Researcher: The target is bacterial pseudaminic acid cytidylyltransferase: MINNLAIITARGGSKRIPRKNIKEFMGKPMIAYAIQACQNSNIFDEIMVSTDDDEIANIARNLGAKVPFMRSRKNSDDYATTNDVLIEVIGEYKNLGIEPSAICCVYPCVPFLDGGILRDAYDKFISSGADGLTPVVKFSFPIQRAFRIVDGILQYNEPQNATKRSQDLEPMYHDAGMFYFHKTSWLYSNNIIPYIIDESLAQDIDTMDDWNMAQIKFKVKNEL

The starting minibinder is: ELTEDDKELARRERRRSGGGGDDDEYVSLREYRKRKIAMRQWNEQYRYLSRQLKAGKITTAQAEAQMRAALKELKALLAALRAQ

Backbone model:
């Protein structure tokens, strides 16, 4: 019986960092960190990887994840959304007679995610009764005082906030990425609670400079 | 003053570090506030060094050396706070 399903979405294509999801990061393929975080959380009945790539599938299986089916060509293109992929996975599991009550979408490039974070987020998600949980990071700058550039001239986007102090403005948050919990039937619900994390955990890795800097952070934190 | 979000983060850090018992015991709120300031400075240094690397103004080795110095300073601050 599978009540909680982890879904790691790992497409083979990548232009700026070739083979990003299986490229070696601090001695392990990048996807290993996502798989191992899910394993170490002890909250998932099954951990699966959705991929269109045979090499990724083989590495995922060797790391102990399931790849019971390959991702369709339709949902492997540049236009498929995360929810398109999740709906495909849920549908394929239903065809196998398996209907999990909750899913966690875990992104494949999350070297700073650990099982403790996933477990704590899961406990909050379940205790809240919400339809989903999204990790967020507080903006370090109050976006209520952001500028637009209009015809080469600075313009406050919200002029009424231009003179307000940062401490007098409502804290604002952005999506951290990394993972999302959802009740399986409610992927499009607005009843989503936040999981606030420190920005040091939310590392976007889009370029080789990002990759190199993330490895420095990982190495330095682990040696101390 | 600490927000409810800050208090929750402090409890979460205690649980992750194996803090005493299973109750809501936590690192003192005063110590948590100082750690929060230090972590903000660490994150600012990380962002700064990332920009310098992308601009070609420093090497990967220089970025690593400066990150190590920043982490040593953070650890020294936290150790000093525990000794009080």
């Amino acid at each position: 019986m599978i009540n909680n399903l982890a879904i790691i979405t790992a497409r083979g294509g990548s232009k700026r960092i070739p083979r990003k999801n299986i490229k070696e990061f601090m001695g392990k393929p990048m996807i290993a960190y996502a798989i191992q975080a899910c394993q170490n959380s002890n909250i998932f009945d099954e951990i699966m990887v959705s991929t269109d790539d045979d090499e990724i599938a083989n590495i995922a299986r060797n790391l102990g994840a399931k790849v019971p089916f390959m991702r369709s060509r339709k949902n492997s293109d540049d236009y498929a959304t995360t929810n398109d992929v999740l709906i495909e996975v849920i549908g394929e599991y239903k065809n196998l007679g398996i209907e999990p009550s909750a899913i966690c979408c875990v992104y494949p490039c999350v070297p700073f995610l650990d099982g403790g974070i996933l477990r704590d987020a899961y406990d909050k998600f379940i205790s809240s009764g919400a339809d989903g949980l999204t990790p967020v990071v507080k903006f370090s700058f109050p976006i209520q005082r952001a500028f637009r550039i209009v015809d080469g001239i600075l313009q406050y986007n919200e002029p009424q906030n231009a003179t307000k102090r940062s401490q007098d403005l409502e804290p604002m948050y952005h999506d951290a990425g990394m993972f999302y919990f959802h009740k399986t039937s409610w992927l499009y619900s607005n009843n989503i609670i936040p999981y606030i994390i420190d920005e040091s955990l939310a590392q976007d890795i889009d370029t080789m400079d990002d990759w190199n800097m993330a490895q420095i952070k990982f190495k330095v934190k682990n040696e101390l | 003053e600490l927000t409810e979000d800050d208090k929750e983060l402090a409890r979460r850090e205690r649980r992750r570090s194996g803090g005493g018992g299973d109750d809501d015991e936590y690192v003192s709120l005063r110590e948590y506030r100082k750690r929060k300031i230090a972590m903000r400075q660490w994150n600012e240094q990380y962002r700064y060094l990332s920009r310098q690397l992308k601009a070609g103004k420093i090497t990967t080795a220089q970025a690593e050396a400066q990150m190590r110095a920043a982490l040593k300073e953070l650890k020294a601050l936290l150790a000093a706070l525990r000794a009080q």

Modeller: All structures and binding outcomes here are computed predictions, not laboratory measurements.

Researcher: If a binder with p.Leu9Met and p.Arg12Gln were built, would it beat the starting design?

Modeller: Yes, by prediction, and it becomes the incumbent. In the binder's first helix, Leu9 touches target Ile196, while the longer Met9 also reaches Ile197 and Asp198. Gln12 stays against target Tyr195, giving up arginine's hydrogen bonds and salt bridge to Asp120 but removing a positive charge near Lys124. Broader packing or less repulsion could explain the gain.

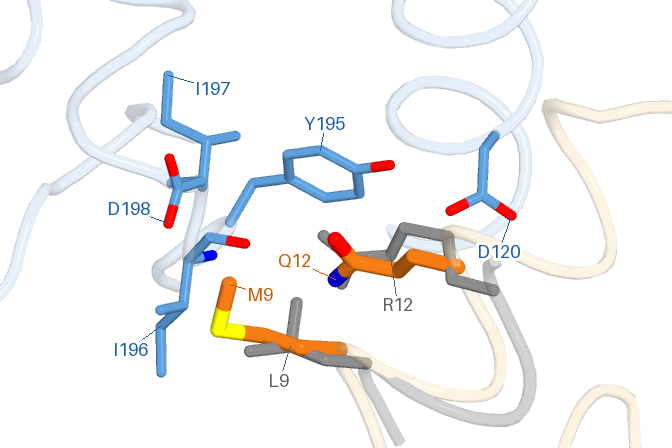
Binder p.Leu9Met and p.Arg12Gln, old side chains gray and new orange, with target Asp120 and Tyr195 through Asp198 in blue. Each close-up shows one of several predicted models, with close polar atoms joined by dashes; a bond that most other predictions lack is treated as absent in the text.

Researcher: Is the candidate with p.Trp42Lys and p.Leu53Lys a better binder?

Modeller: No, it is predicted to be far poorer, with no reliable placement on the target. In the incumbent's second helix, Trp42 grazes target Val220 and Leu53 rests against Asp209 and Met213. Losing nonpolar contact may hurt, but neither lysine can be singled out.

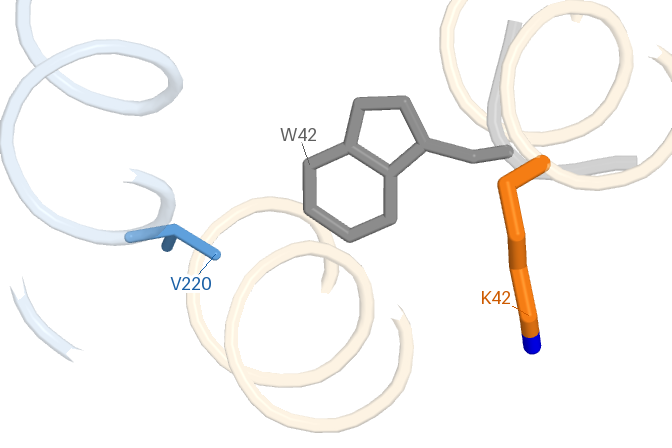
Binder p.Trp42Lys, overlaid on the incumbent's pose, near target Val220.

Researcher: True or false: with p.Arg16Asn and p.Ser50Trp, binding falls below the incumbent's.

Modeller: True, predicted binding is far weaker, and the bound arrangement is uncertain. Binder Arg16 lies against target Gly116 and Ile117, while Ser50 just reaches Met213. Asparagine may be too short, or tryptophan too bulky.

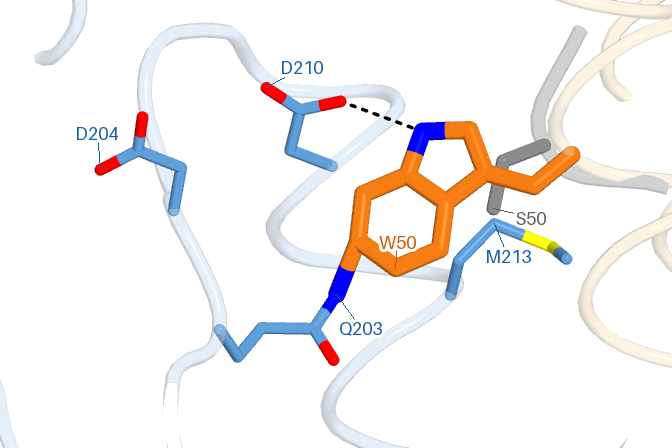
Binder p.Ser50Trp with target Gln203, Asp204, Asp210 and Met213.

Researcher: Does p.Leu71Val favour or disfavour binding?

Modeller: It favours predicted binding and is carried forward. In the binder's third helix, both side chains meet target Val220 and Leu224. Elsewhere, binder Tyr46 gains a hydrogen bond to the backbone of target Met213. The smaller valine may let the helices settle more comfortably.

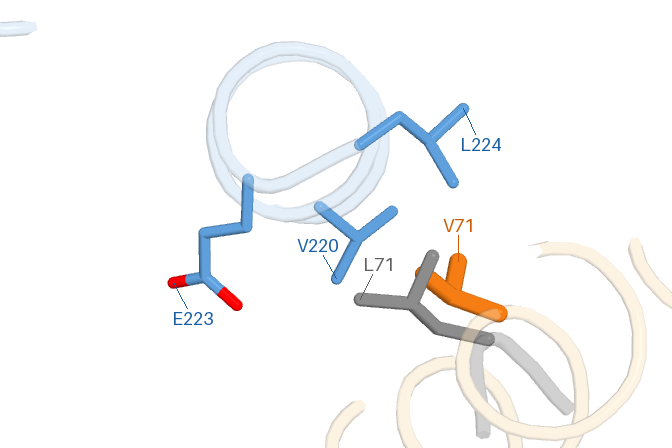
Binder p.Leu71Val with target Val220, Glu223 and Leu224.

Researcher: Would a p.Ala63Met candidate, if built, beat the incumbent?

Modeller: Probably not; it is expected to fall short. In the third helix, Ala63 skims target Met213 and Ile216, and methionine presses against both. Other contacts form too, but binder Leu53 and Arg68 lose their packing with target Asp209 and Val220. The added bulk may shift the fit.

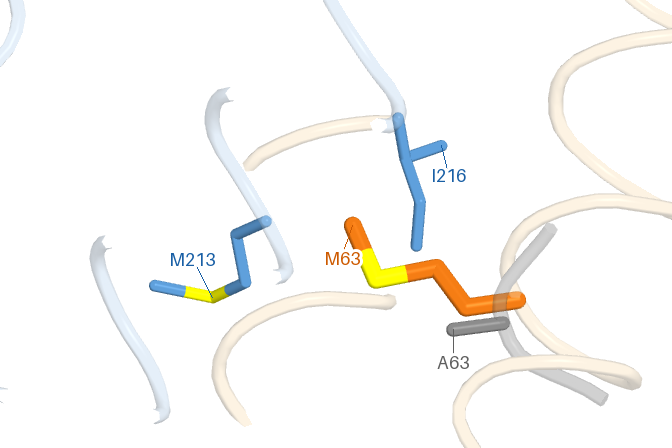
Binder p.Ala63Met with target Met213 and Ile216.

Researcher: Is the p.Glu8Gln version a better binder?

Modeller: No, they are predicted to be on par, so Glu8 stays. Either side chain at this first-helix position only brushes target Lys124, suggesting the charge contributes little.

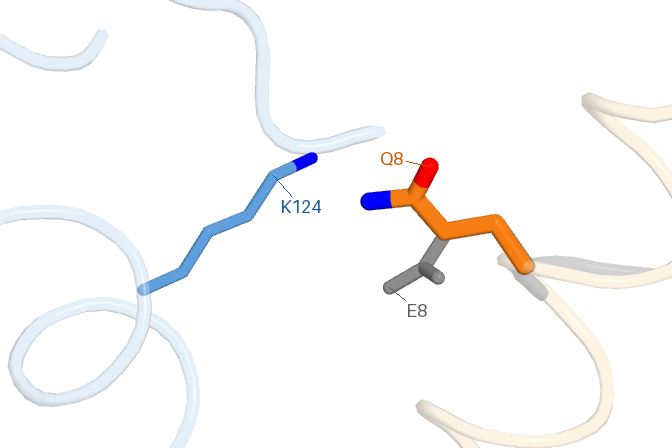
Binder p.Glu8Gln near target Lys124.

Researcher: True or false: with p.Trp42Arg, the binder no longer matches the incumbent's binding.

Modeller: False; it is predicted to bind far better and becomes the incumbent. Binder Trp42 lies against target Lys217, whereas Arg42 makes a salt bridge with Asp198, hydrogen-bonds to Ser200 and touches Leu224. Binder Tyr46 also trades target Gln203 for Ser200 and Val220. Arginine's reach and charged, hydrogen-bonding tip seem to suit this site. The earlier lysine is positive too, but has a different tip and comes with a second replacement.

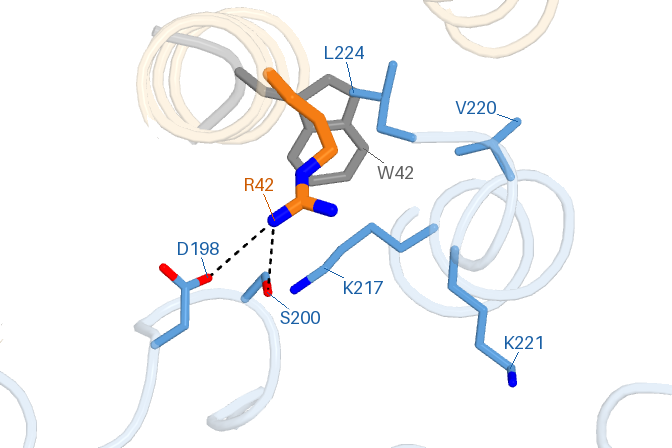
Binder p.Trp42Arg with target Asp198, Ser200, Lys217 and Leu224.

Researcher: Comment on whether p.Leu53Trp favours or disfavours binding.

Modeller: It strongly disfavours binding in the model. Binder Leu53 touches target Asp209, and tryptophan adds Asn212, Met213 and Ile216. However, binder Met9, Arg16 and Arg42 each lose packing, and Lys36 approaches the like-charged target Lys138. The large ring may lever the binder out of position.

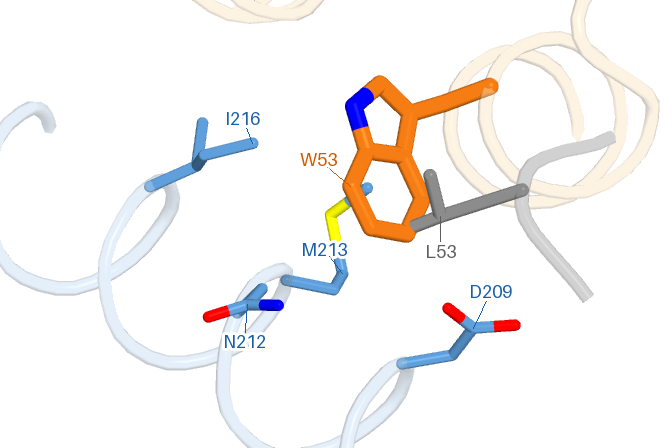
Binder p.Leu53Trp with target Asp209, Asn212, Met213 and Ile216.

Researcher: Assuming p.Asn43Arg and p.Tyr46Leu were built in together, would that beat the incumbent?

Modeller: Probably not; it is predicted to fall far short, with no dependable binding geometry. In the second helix, Asn43 hydrogen-bonds to target Asp198, and Tyr46 spans Ser200, Met213, Lys217 and Val220. Arginine may fit poorly despite the nearby acid, or leucine may fail to cover the ring's footprint.

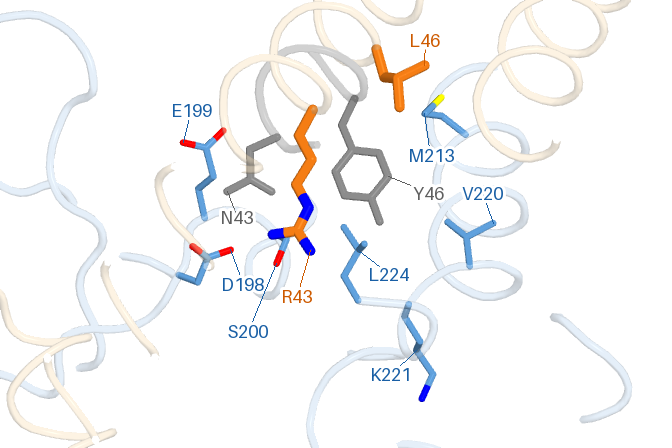
Binder p.Asn43Arg and p.Tyr46Leu, overlaid on the incumbent's pose, with target Asp198, Glu199, Met213 and Val220.

Researcher: Does p.Arg40Asp make a better binder?

Modeller: No, computed binding is about equal, and Arg40 stays. Neither side chain at this second-helix position steadily contacts the target, which probably explains why charge reversal is tolerated.

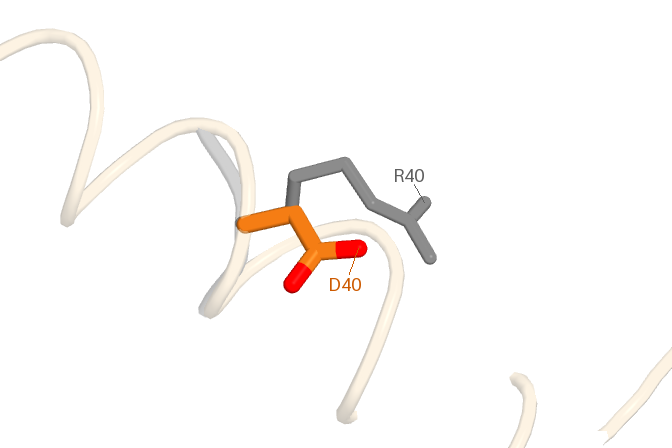
Binder p.Arg40Asp, with no target residue close enough to draw.

Researcher: True or false: p.Ala38Val leaves binding weaker than the incumbent's.

Modeller: False; it is expected to bind just as well, and Ala38 stays. Valine firms up a glancing contact between the second helix and target Leu224, and binder Arg16 gains a hydrogen bond to target Tyr195. The contacts do not explain why this brings no benefit.

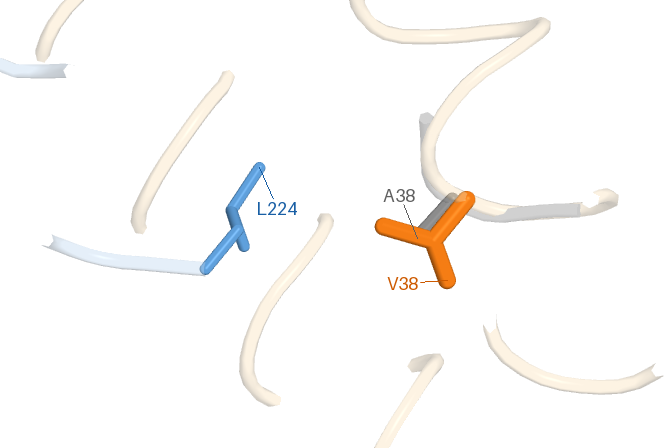
Binder p.Ala38Val beside target Leu224.

Researcher: Do p.Asp5Glu and p.Ala61Asp together favour or disfavour binding?

Modeller: Neither, by prediction, so they are not kept. In the first helix, Glu5 preserves aspartate's hydrogen bond and packing with target Tyr173 but loses Ile196. Binder position 61, in the third helix, has no lasting target contact either way.

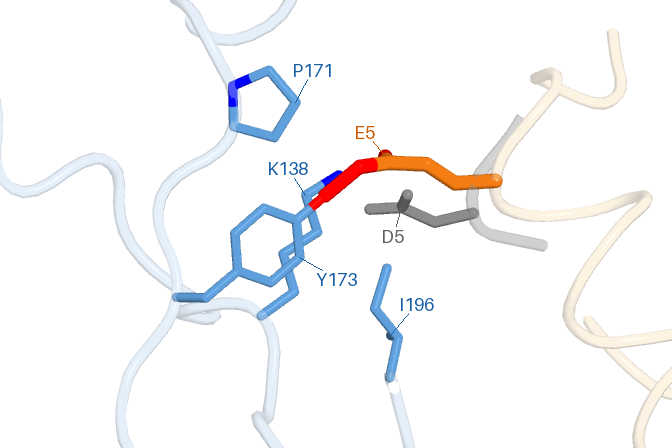
Binder p.Asp5Glu with target Lys138, Pro171, Tyr173 and Ile196.

Researcher: If built, would the p.Arg42Met candidate outdo the incumbent?

Modeller: Probably not; its modelled binding is weaker. Methionine keeps contact with target Leu224 but loses the salt bridge to Asp198 and hydrogen bond to Ser200, while binder Tyr46 returns to target Gln203. This suggests that arginine's polar tip matters beyond its nonpolar stem.

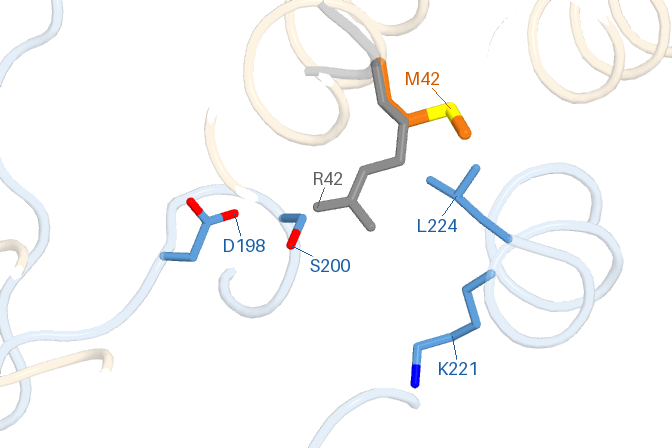
Binder p.Arg42Met with target Asp198, Ser200 and Leu224.

Researcher: Is the version with p.Arg42Glu and p.Met67Arg a better binder?

Modeller: No, it is predicted to be far poorer and cannot be placed with confidence. Glutamate could repel target Asp198, the partner of binder Arg42. In the third helix, replacing Met67 could put a charge against the target's nonpolar Ile216. Either or both may be responsible.

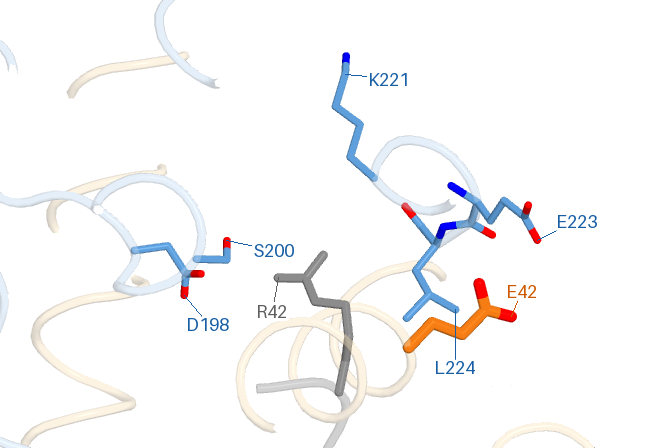
Binder p.Arg42Glu, overlaid on the incumbent's pose, with target Asp198, Ser200 and Leu224.

Researcher: True or false: with p.Asp5Ala, the candidate binds less well than the incumbent.

Modeller: False; predicted binding is about the same, and Asp5 stays. Alanine loses the hydrogen bond to target Tyr173 and only grazes that residue and Ile196. The bond may be dispensable, or new contacts from binder Arg15 and Arg16 around target Asp120 and Tyr195 may compensate.

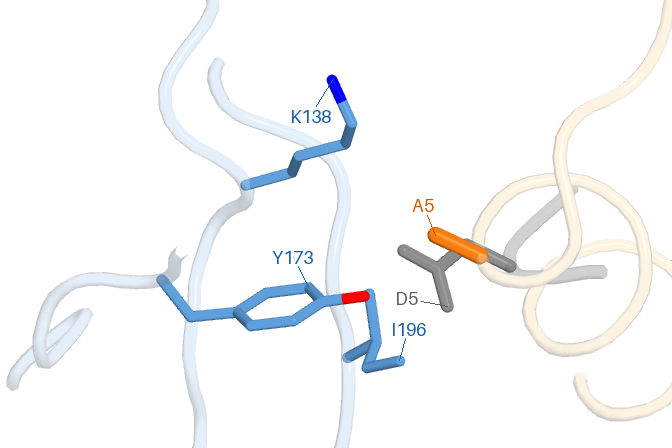
Binder p.Asp5Ala with target Lys138, Tyr173 and Ile196.

Researcher: Which candidate is best overall?

Modeller: The one carrying p.Leu9Met, p.Arg12Gln, p.Trp42Arg and p.Leu71Val, predicted to bind far better than the start: ELTEDDKEMARQERRRSGGGGDDDEYVSLREYRKRKIAMRQRNEQYRYLSRQLKAGKITTAQAEAQMRAAVKELKALLAALRAQ

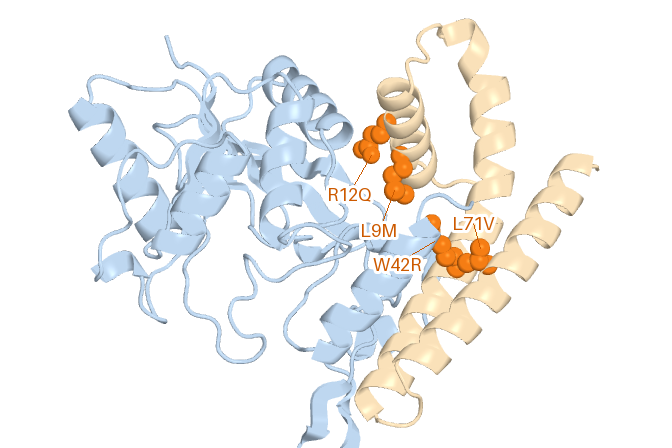
The whole final complex, target pale blue and binder pale orange, with side chains that differ from the start as orange spheres.

Researcher: What does this target want from a binder?

Modeller: The predictions most clearly favour arginine at binder position 42, engaging target Asp198 and Ser200. They also favour compact valine at 71 against target Val220 and, as a pair, Met9 and Gln12 along target Tyr195 to Ile197.

The favoured binder retains polar Asn43 at target Asp198, aromatic Tyr46 across Met213 and Val220, and nonpolar Met67 on Ile216, though paired replacements leave their individual worth uncertain. Binder Arg15, Arg47, Lys54, Glu64 and Lys75 add modelled salt bridges, while positions 5, 8, 38, 40 and 61 tolerate the replacements tried.

The predictions argue against tryptophan or methionine at binder position 42, and against extra bulk facing target Met213 and Ile216. There, binder Leu53 and Ala63 fare better than larger replacements that touch more of the target locally but disturb contacts elsewhere.